# Side-chain chemistry at a helical site on an LprI-like domain

A protein surface rich in charged residues poses a particular chemical problem. Its side chains are well solvated, so a binder must either replace the water it displaces with polar partners or find nonpolar surface to cover. The helical site considered here, on the lysozyme inhibitor LprI-like N-terminal domain-containing protein from Gammaproteobacteria, mixes acidic and basic side chains with glycines, alanines and a tryptophan. All structures and outcomes described here are model predictions, and none comes from experiment.

Target sequence: MNFMTKTTLALLATSGLAAALISPLANAAHPSFDCAKATHEAEQLICKDAELAELDQRLAELYATLMKHTPASQQGALKTEQRGWVKGRNDCWKSDDQRGCIKAEYRSRIKELKDR

Starting design, a 94-residue minibinder: DVQQIAQRVKQLIQQVQQQDDDWYDDYDDDLEEIIKKLIKFILKLVQTLSSGGGSGSEKDKQNQKQLDELLDELYRYLYRLRRRKRWKRQKKKR

In silico complex, binder last:
């Protein structure tokens, strides 16, 4: 069970596709949504920006955790709340600083969900 | 009547959103609380329709859809208002 074998195995490619995508960009994140389907200007910016993509992944993890601990009768309300937040985030395309607007939205939302 | 309530709430949101001056700056906290109360009220209506509307009549389904769309707009406005409040605080630092 050699760590060298693990590295070589990644180069041998079946599970190593992850290593090829991750090794040169070890801290590069994909957002939680499918970038091939991203048609909104704000979403396209998130897909191109590693910091925004990391923030999106962090928020998505918090939201999934919150959903698991939310009673089933209340999960619909949480989904609707999150959907409204996403629309509000995407309204950042109207800002003079779209990137800064999106970054602030993620930071504010992450703090909000942590305090729940 | 659900359709009347949804229409009146949408009209109020549009009037507030179309104001360009900073007249509402002094009322942003009050507006946020009103929107939160409206969200709670609409969520209760949705729960009531789900409990009583297990039959799934077309009118109940249409009312449910209208309330869901209203909730989407209320949350979108809520987060827009919160963003405006943050922006005003940073504008003071300039």
């Amino acid at each position: 069970m050699n760590f060298m074998t693990k590295t070589t195995l990644a180069l041998l490619a079946t599970s190593g596709l992850a290593a090829a995508l991750i090794s040169p960009l070890a801290n590069a994140a994909h957002p939680s949504f499918d970038c091939a389907k991203a048609t909104h200007e704000a979403e396209q910016l998130i897909c191109k920006d590693a910091e925004l993509a990391e923030l999106d992944q962090r928020l998505a993890e918090l939201y999934a955790t919150l959903m698991k601990h939310t009673p089933a009768s209340q999960q619909g309300a949480l989904k609707t709340e999150q959907r409204g937040w996403v629309k509000g985030r995407n309204d950042c395309w109207k800002s003079d600083d779209q990137r800064g607007c999106i970054k602030a939205e993620y930071r504010s939302r992450i703090k909000e969900l942590k305090d729940r | 009547d659900v359709q009347q309530i949804a229409q009146r709430v949408k009209q109020l949101i549009q009037q507030v959103q179309q104001q360009d001056d900073d007249w509402y700056d002094d009322y942003d906290d009050d507006l946020e609380e009103i929107i939160k109360k409206l969200i709670k009220f609409i969520l209760k209506l949705v729960q009531t329709l789900s409990s009583g509307g297990g039959s799934g009549s077309e009118k109940d389904k249409q009312n449910q859809k209208q309330l869901d769309e209203l909730l989407d707009e209320l949350y979108r406005y809520l987060y827009r208002l919160r963003r405006r409040k943050r922006w005003k605080r940073q504008k003071k630092k300039r």

The binder meets the target mainly through its third helix. Each trial makes substitutions in the parent, meaning the best design so far, and is compared with it. Substitutions always refer to binder positions.

## Trial 1. Q47→T/R83→Y

Binder Q47, in the second helix, only grazes target S73. Binder R83, in the third, hydrogen-bonds to the backbone of target G88 and lies against target E105, forming a salt bridge.

Predicted binding is greatly reduced, and the variant has no reliable placement on the target. Tyrosine cannot supply arginine's charge, which is a likely cause, although the two substitutions are not separated.

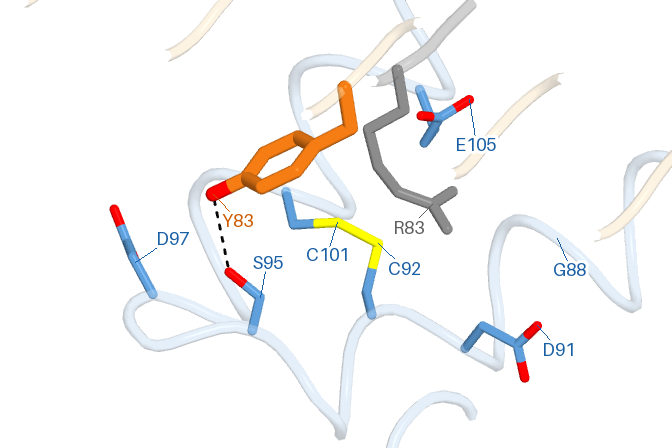
R83→Y near target G88, C101 and E105, with the old side chain in gray, the new one in orange and target residues in blue. The close-ups each come from a single predicted structure, whose polar contacts are dashed; a bond that most other predictions lack is treated as absent in the text.

## Trial 2. Y79→H/R83→Q

Binder Y79, in the third helix, hydrogen-bonds to target E81 and R109 and rests on target W85. Binder R83 links target G88 and E105.

The calculation strongly disfavors the pair and finds no dependable complex. Histidine offers a smaller ring and glutamine no charge; either could be responsible.

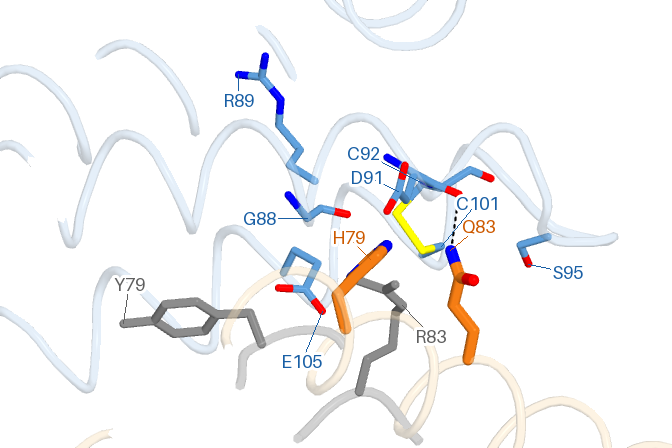
Y79→H/R83→Q, with target G88, C92, C101 and E105.

## Trial 3. R86→H

Further along the third helix, binder R86 forms a salt bridge with target E105 and a hydrogen bond with target S108.

This substitution alone sharply reduces predicted binding, leaving the binding mode uncertain. Histidine is shorter than arginine and mostly neutral, so it probably cannot maintain the pairing with the glutamate.

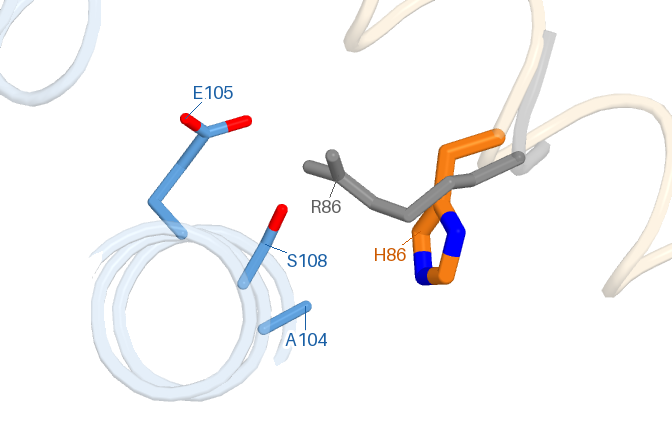
R86→H beside target A104, E105 and S108.

## Trial 4. R83→N

Here binder R83, the partner of target E105 and the target G88 backbone, is replaced with no accompanying change.

The variant is heavily disfavored by the calculation and cannot be placed with confidence. Asparagine can donate hydrogen bonds, but it has neither arginine's length nor its charge. Polarity alone appears insufficient here.

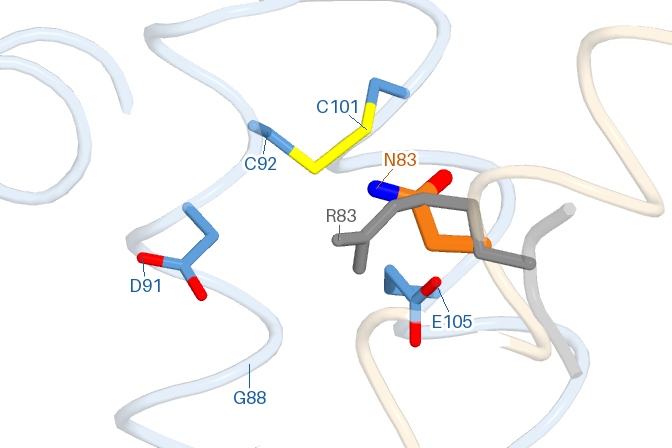
R83→N among target G88, D91, C92, C101 and E105.

## Trial 5. L71→W/R86→A

Binder L71, in the third helix, leans on target T80, while binder R86 engages target E105 and S108.

Predicted binding falls steeply, and no convincing complex emerges. Alanine has no side-chain group able to replace the arginine's polar interactions, which could suffice to explain the result given trial 3. The effect of the bulky tryptophan remains unknown.

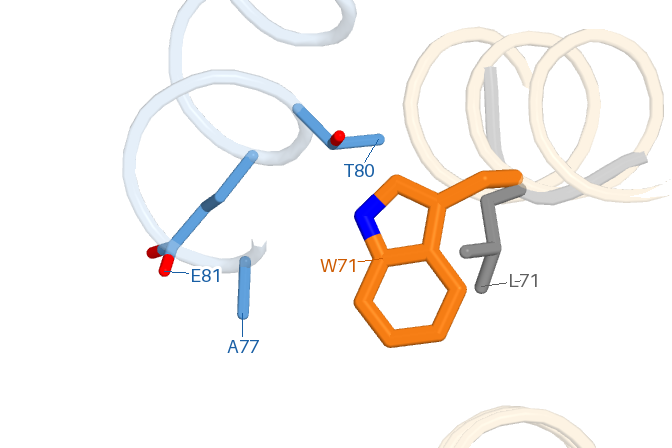
L71→W near target A77, T80 and E81, with the variant superimposed on the parent's pose.

## Trial 6. R76→D

Binder R76, in the third helix, runs along target K87 and forms a salt bridge with target D91. It also lies close to the like charge of target K94.

The charge reversal is strongly disfavored, with no trustworthy pose. Aspartate would remove the repulsion from the lysine, but it would also put a carboxylate near target D91 and offer less surface to target K87. These costs presumably dominate.

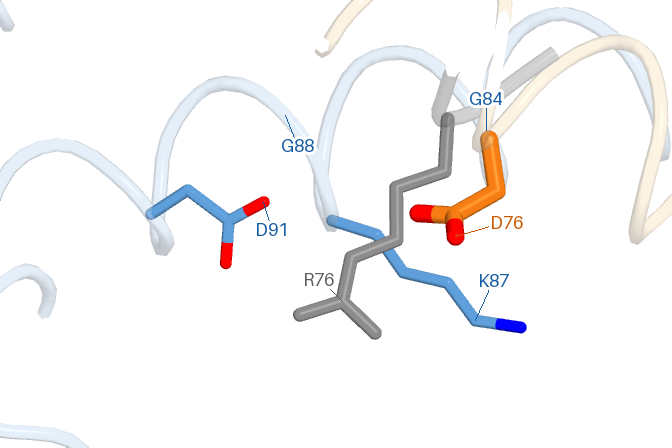
R76→D with target G84, K87, G88 and D91.

## Trial 7. R76→H

The same arginine, which contacts target K87 and pairs with target D91, now becomes histidine.

Predicted binding is essentially unchanged, and the starting design remains the parent. Binder H76 keeps the contact with target K87 and hydrogen-bonds to target D91. Elsewhere, binder Y79 gains a hydrogen bond to target E112, binder Y75 loses contact with target G84, and the salt bridges from binder D72 to target K87 and from binder R83 to target E105 disappear. Together with trial 6, this suggests that position 76 can do without a full positive charge if it still complements the aspartate.

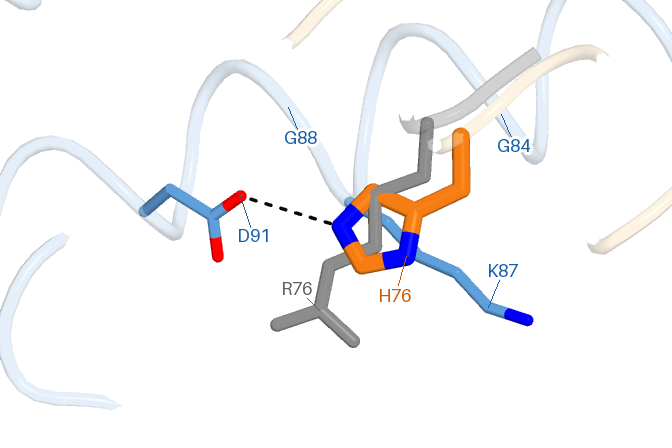
R76→H with target G84, K87, G88 and D91.

## Trial 8. Y79→L/R83→L

In the parent, binder Y79 contacts target E81, W85 and R109, and binder R83 reaches target G88 and E105.

The calculation disfavors the leucine pair by a wide margin and settles on no credible arrangement. Loss of the arginine is a plausible explanation, as in trial 4, so little can be concluded about leucine at position 79.

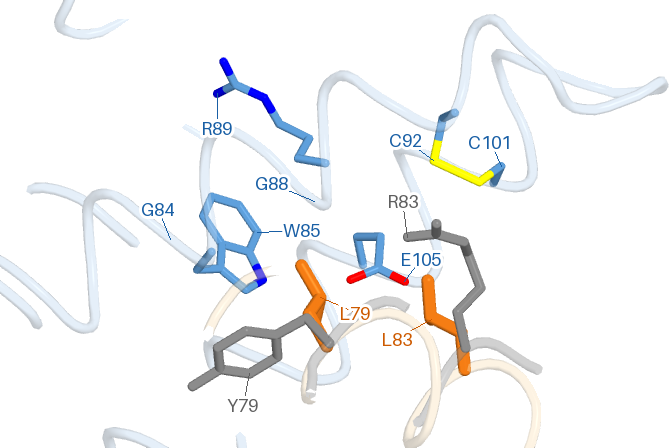
Y79→L/R83→L near target G84, W85, G88 and E105, with the variant overlaid on the parent's pose.

## Trial 9. R86→Y

Tyrosine takes the place of binder R86, which makes polar contacts with target E105 and S108.

Predicted binding is much reduced, and the pose is unreliable. Tyrosine is large and can donate a hydrogen bond, but it is rigid and uncharged. The results with histidine and tyrosine are both consistent with a need for a flexible cation beside target E105.

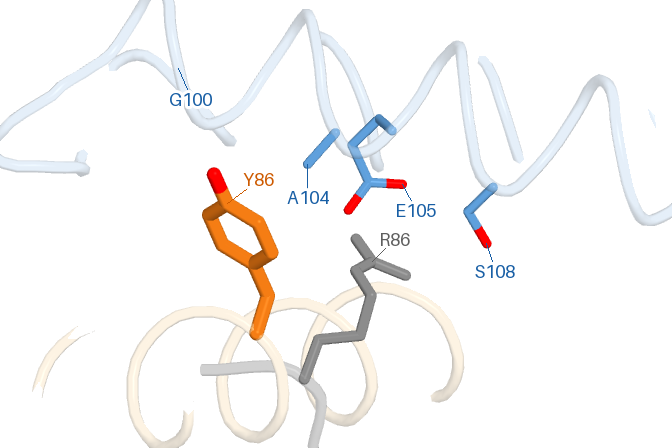
R86→Y beside target G100, A104, E105 and S108.

## Trial 10. R82→K/R83→K

Binder R82 forms a salt bridge with target E112. Its neighbor R83 forms one with target E105 and hydrogen-bonds to the target G88 backbone.

Although charge is conserved, the variant is strongly disfavored and has no well-defined pose. Lysine is slightly shorter and lacks the planar guanidinium group that lets arginine donate hydrogen bonds in several directions. That geometry probably matters at one or both positions.

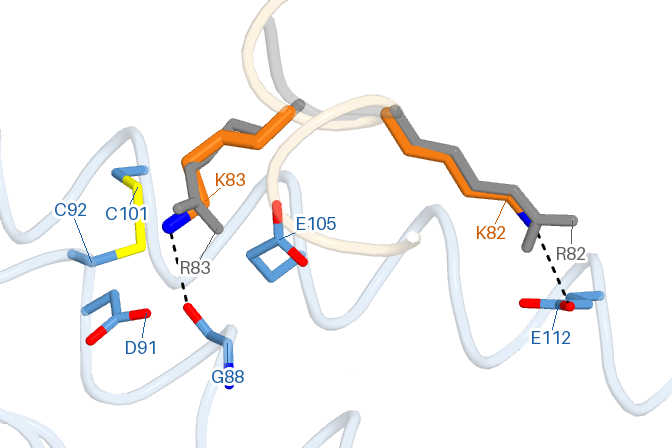
R82→K/R83→K with target G88, C101, E105 and E112.

## Trial 11. Y79→L/R82→Y

These substitutions replace binder Y79, which sits among target E81, W85 and R109, and binder R82, which pairs with target E112.

A large reduction in predicted binding follows, with no confident placement. Binder R83 and R86 are both retained, so they are apparently not enough to hold the interface. The cause could be the missing ring at position 79, the missing charge at 82, or both.

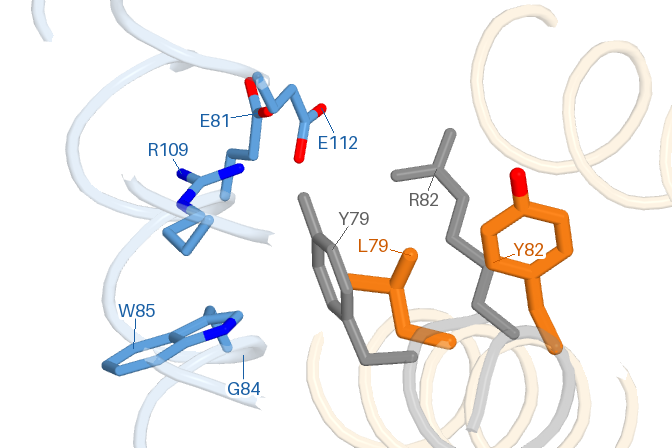
Y79→L/R82→Y near target E81, W85, R109 and E112, with the variant superimposed on the parent's pose.

## Trial 12. Y75→D

Binder Y75, in the third helix, covers target T80, E81 and G84.

The calculation strongly disfavors aspartate and yields no reliable complex. Glycine leaves the target helix exposed, and a broad ring can lie close against such a surface. Aspartate probably gives up this packing while bringing a negative charge near target E81.

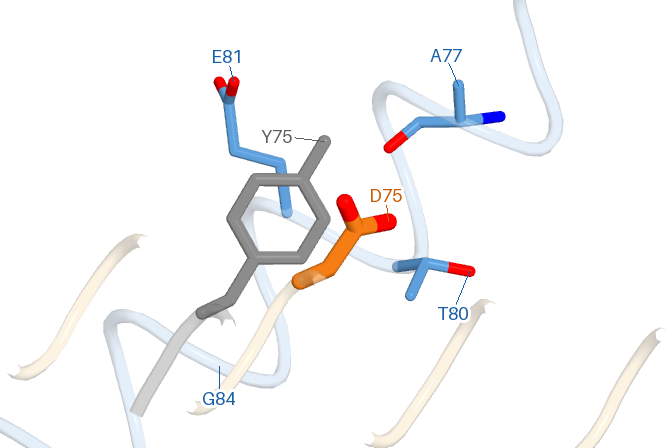
Y75→D facing target A77, T80, E81 and G84.

## Trial 13. R76→Q/Y79→R

Binder R76 contacts target K87 and D91, while binder Y79 rests on target W85 and hydrogen-bonds to target E81 and R109.

Predicted binding is greatly reduced, and the pose is left in doubt. An arginine at position 79 would remove the ring and place a cation near target R109. Because position 76 tolerates histidine, Y79→R is the more likely cause, but glutamine is not tested alone.

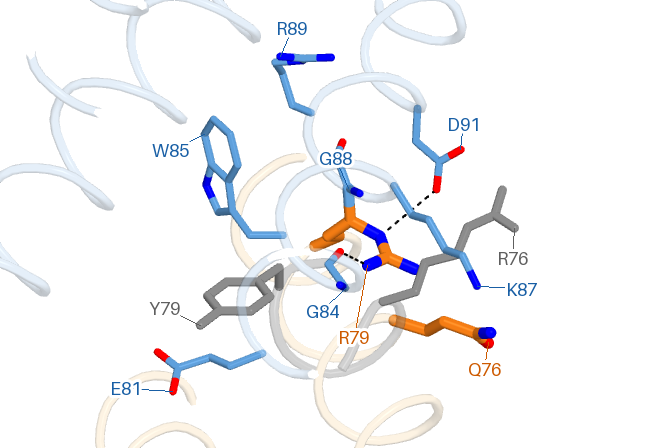
R76→Q/Y79→R with target E81, G84, W85, K87 and D91.

## Trial 14. D72→I/Y79→F

Binder D72, in the third helix, forms salt bridges with target R83 and K87. Binder Y79 contacts target W85 and hydrogen-bonds to target E81 and R109.

Predicted binding is greatly improved, and this variant becomes the parent. Binder I72 packs against target T80, R83 and K87, and binder F79 against target E81, W85 and R109. Binder D68 takes over from L71 in touching target T80, while binder R76 gains contact with target G84 and no longer lies close to target K94.

Both substitutions exchange polar interactions for nonpolar packing. Arginine, lysine and glutamate have hydrocarbon stems, and covering these may be worth more than pairing with their solvated tips. How the gain divides between the substitutions is unknown.

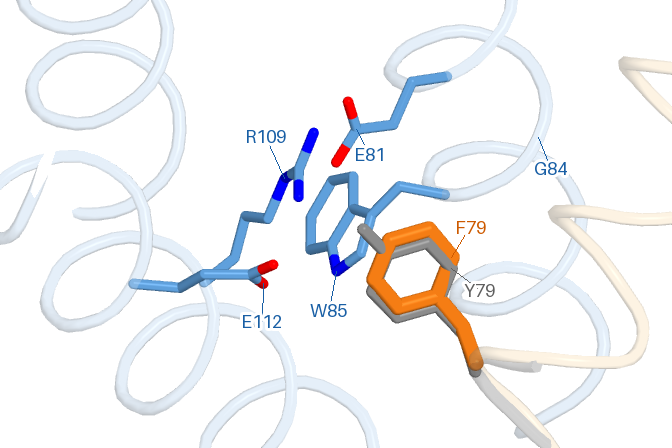
Y79→F among target E81, G84, W85, R109 and E112.

## Trial 15. V16→L/Y75→F

Binder V16, in the first helix, has no persistent contact with the target. Binder Y75 lies against target T80 and E81.

The pair is clearly favored by the calculation and is carried forward. Binder L16 also makes no lasting target contact, F75 keeps the packing on target T80 and E81, and binder R80 is no longer near the like charge of target K94. Removing the hydroxyl may lower the cost of burying the ring, or leucine may help the binder's own fold. The trial does not distinguish these possibilities.

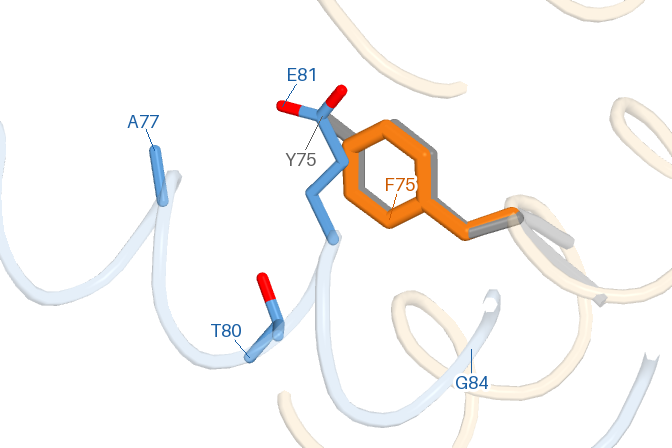
Y75→F facing target A77, T80, E81 and G84.

## Trial 16. R80→Q

Binder R80 lies in the third helix but makes no sustained contact with the target in the current parent.

Predicted binding is clearly improved, and the variant becomes the new parent. Binder Q80 has no lasting target contact either, so the contacts do not explain the gain. One possibility is that removing a charge eases repulsion along this arginine-rich helix.

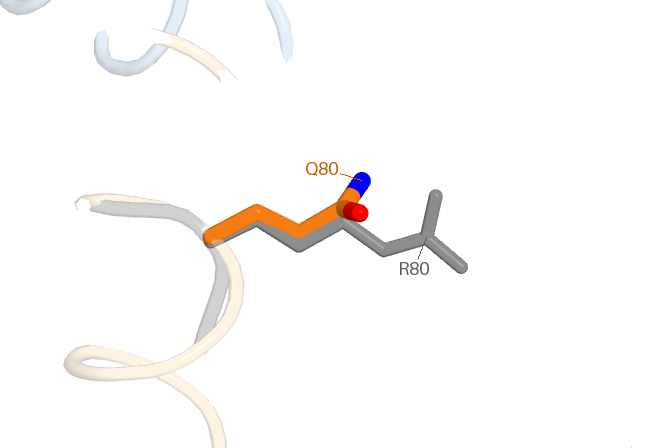
R80→Q, with no target residue near enough to be drawn.

## Trial 17. I72→V

Binder I72 rests against target T80, R83 and K87.

The calculation finds no appreciable difference, and the parent keeps isoleucine. Binder V72 retains target R83 and K87 but loses target T80, while binder F79 gains contact with target G84. Either branched nonpolar side chain seems adequate to cover the stems of the basic residues.

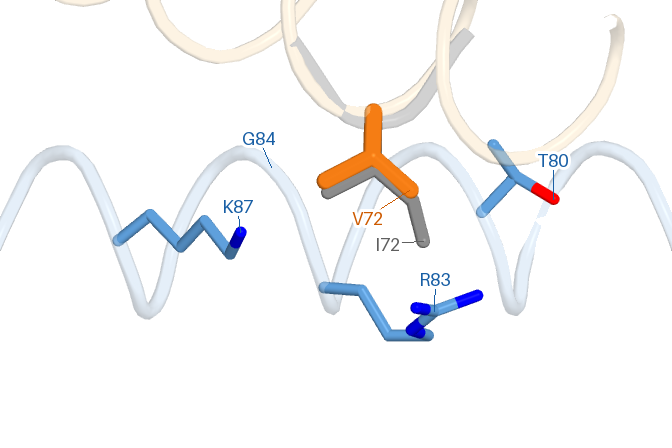
I72→V with target T80, R83, G84 and K87.

## The resulting design

The best design overall is that of trial 16, which carries V16→L/D72→I/Y75→F/Y79→F/R80→Q. Its predicted binding is greatly improved over the start, and its interface is modelled with confidence.

Final sequence: DVQQIAQRVKQLIQQLQQQDDDWYDDYDDDLEEIIKKLIKFILKLVQTLSSGGGSGSEKDKQNQKQLDELLIELFRYLFQLRRRKRWKRQKKKR

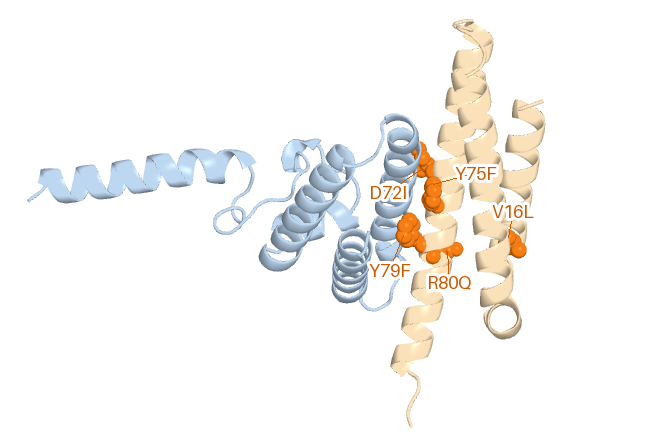
The final complex, with the target in pale blue, the binder in pale orange and side chains that differ from the start as orange spheres.

## What the target asks of a binder

The predictions favor a helix with a nonpolar stretch followed by a cationic one. The first consists of isoleucine or valine at binder position 72, against target R83 and K87, and phenylalanines at 75 and 79, covering target T80, E81, W85 and R109. These residues enter through paired substitutions, so their individual contributions are unresolved. Around them, binder L43 touches target A77, binder D68 touches target T80, and binder E73 forms a salt bridge with target K87.

In the cationic stretch, the predictions favor arginine at binder positions 83 and 86. Both pair with target E105, with binder R83 also reaching target C101 and the G88 backbone, and binder R86 reaching target S108. Arginine at 82, opposite target E112, is a reasonable choice, though it is never replaced alone. Binder position 76 accepts arginine or histidine as a partner for target D91, and glutamine is favored over arginine at 80, which makes no steady target contact.

The calculations argue against aspartate at binder positions 75 and 76, against the neutral replacements tried at 83 and 86, and against exchanging both R82 and R83 of the binder for lysine.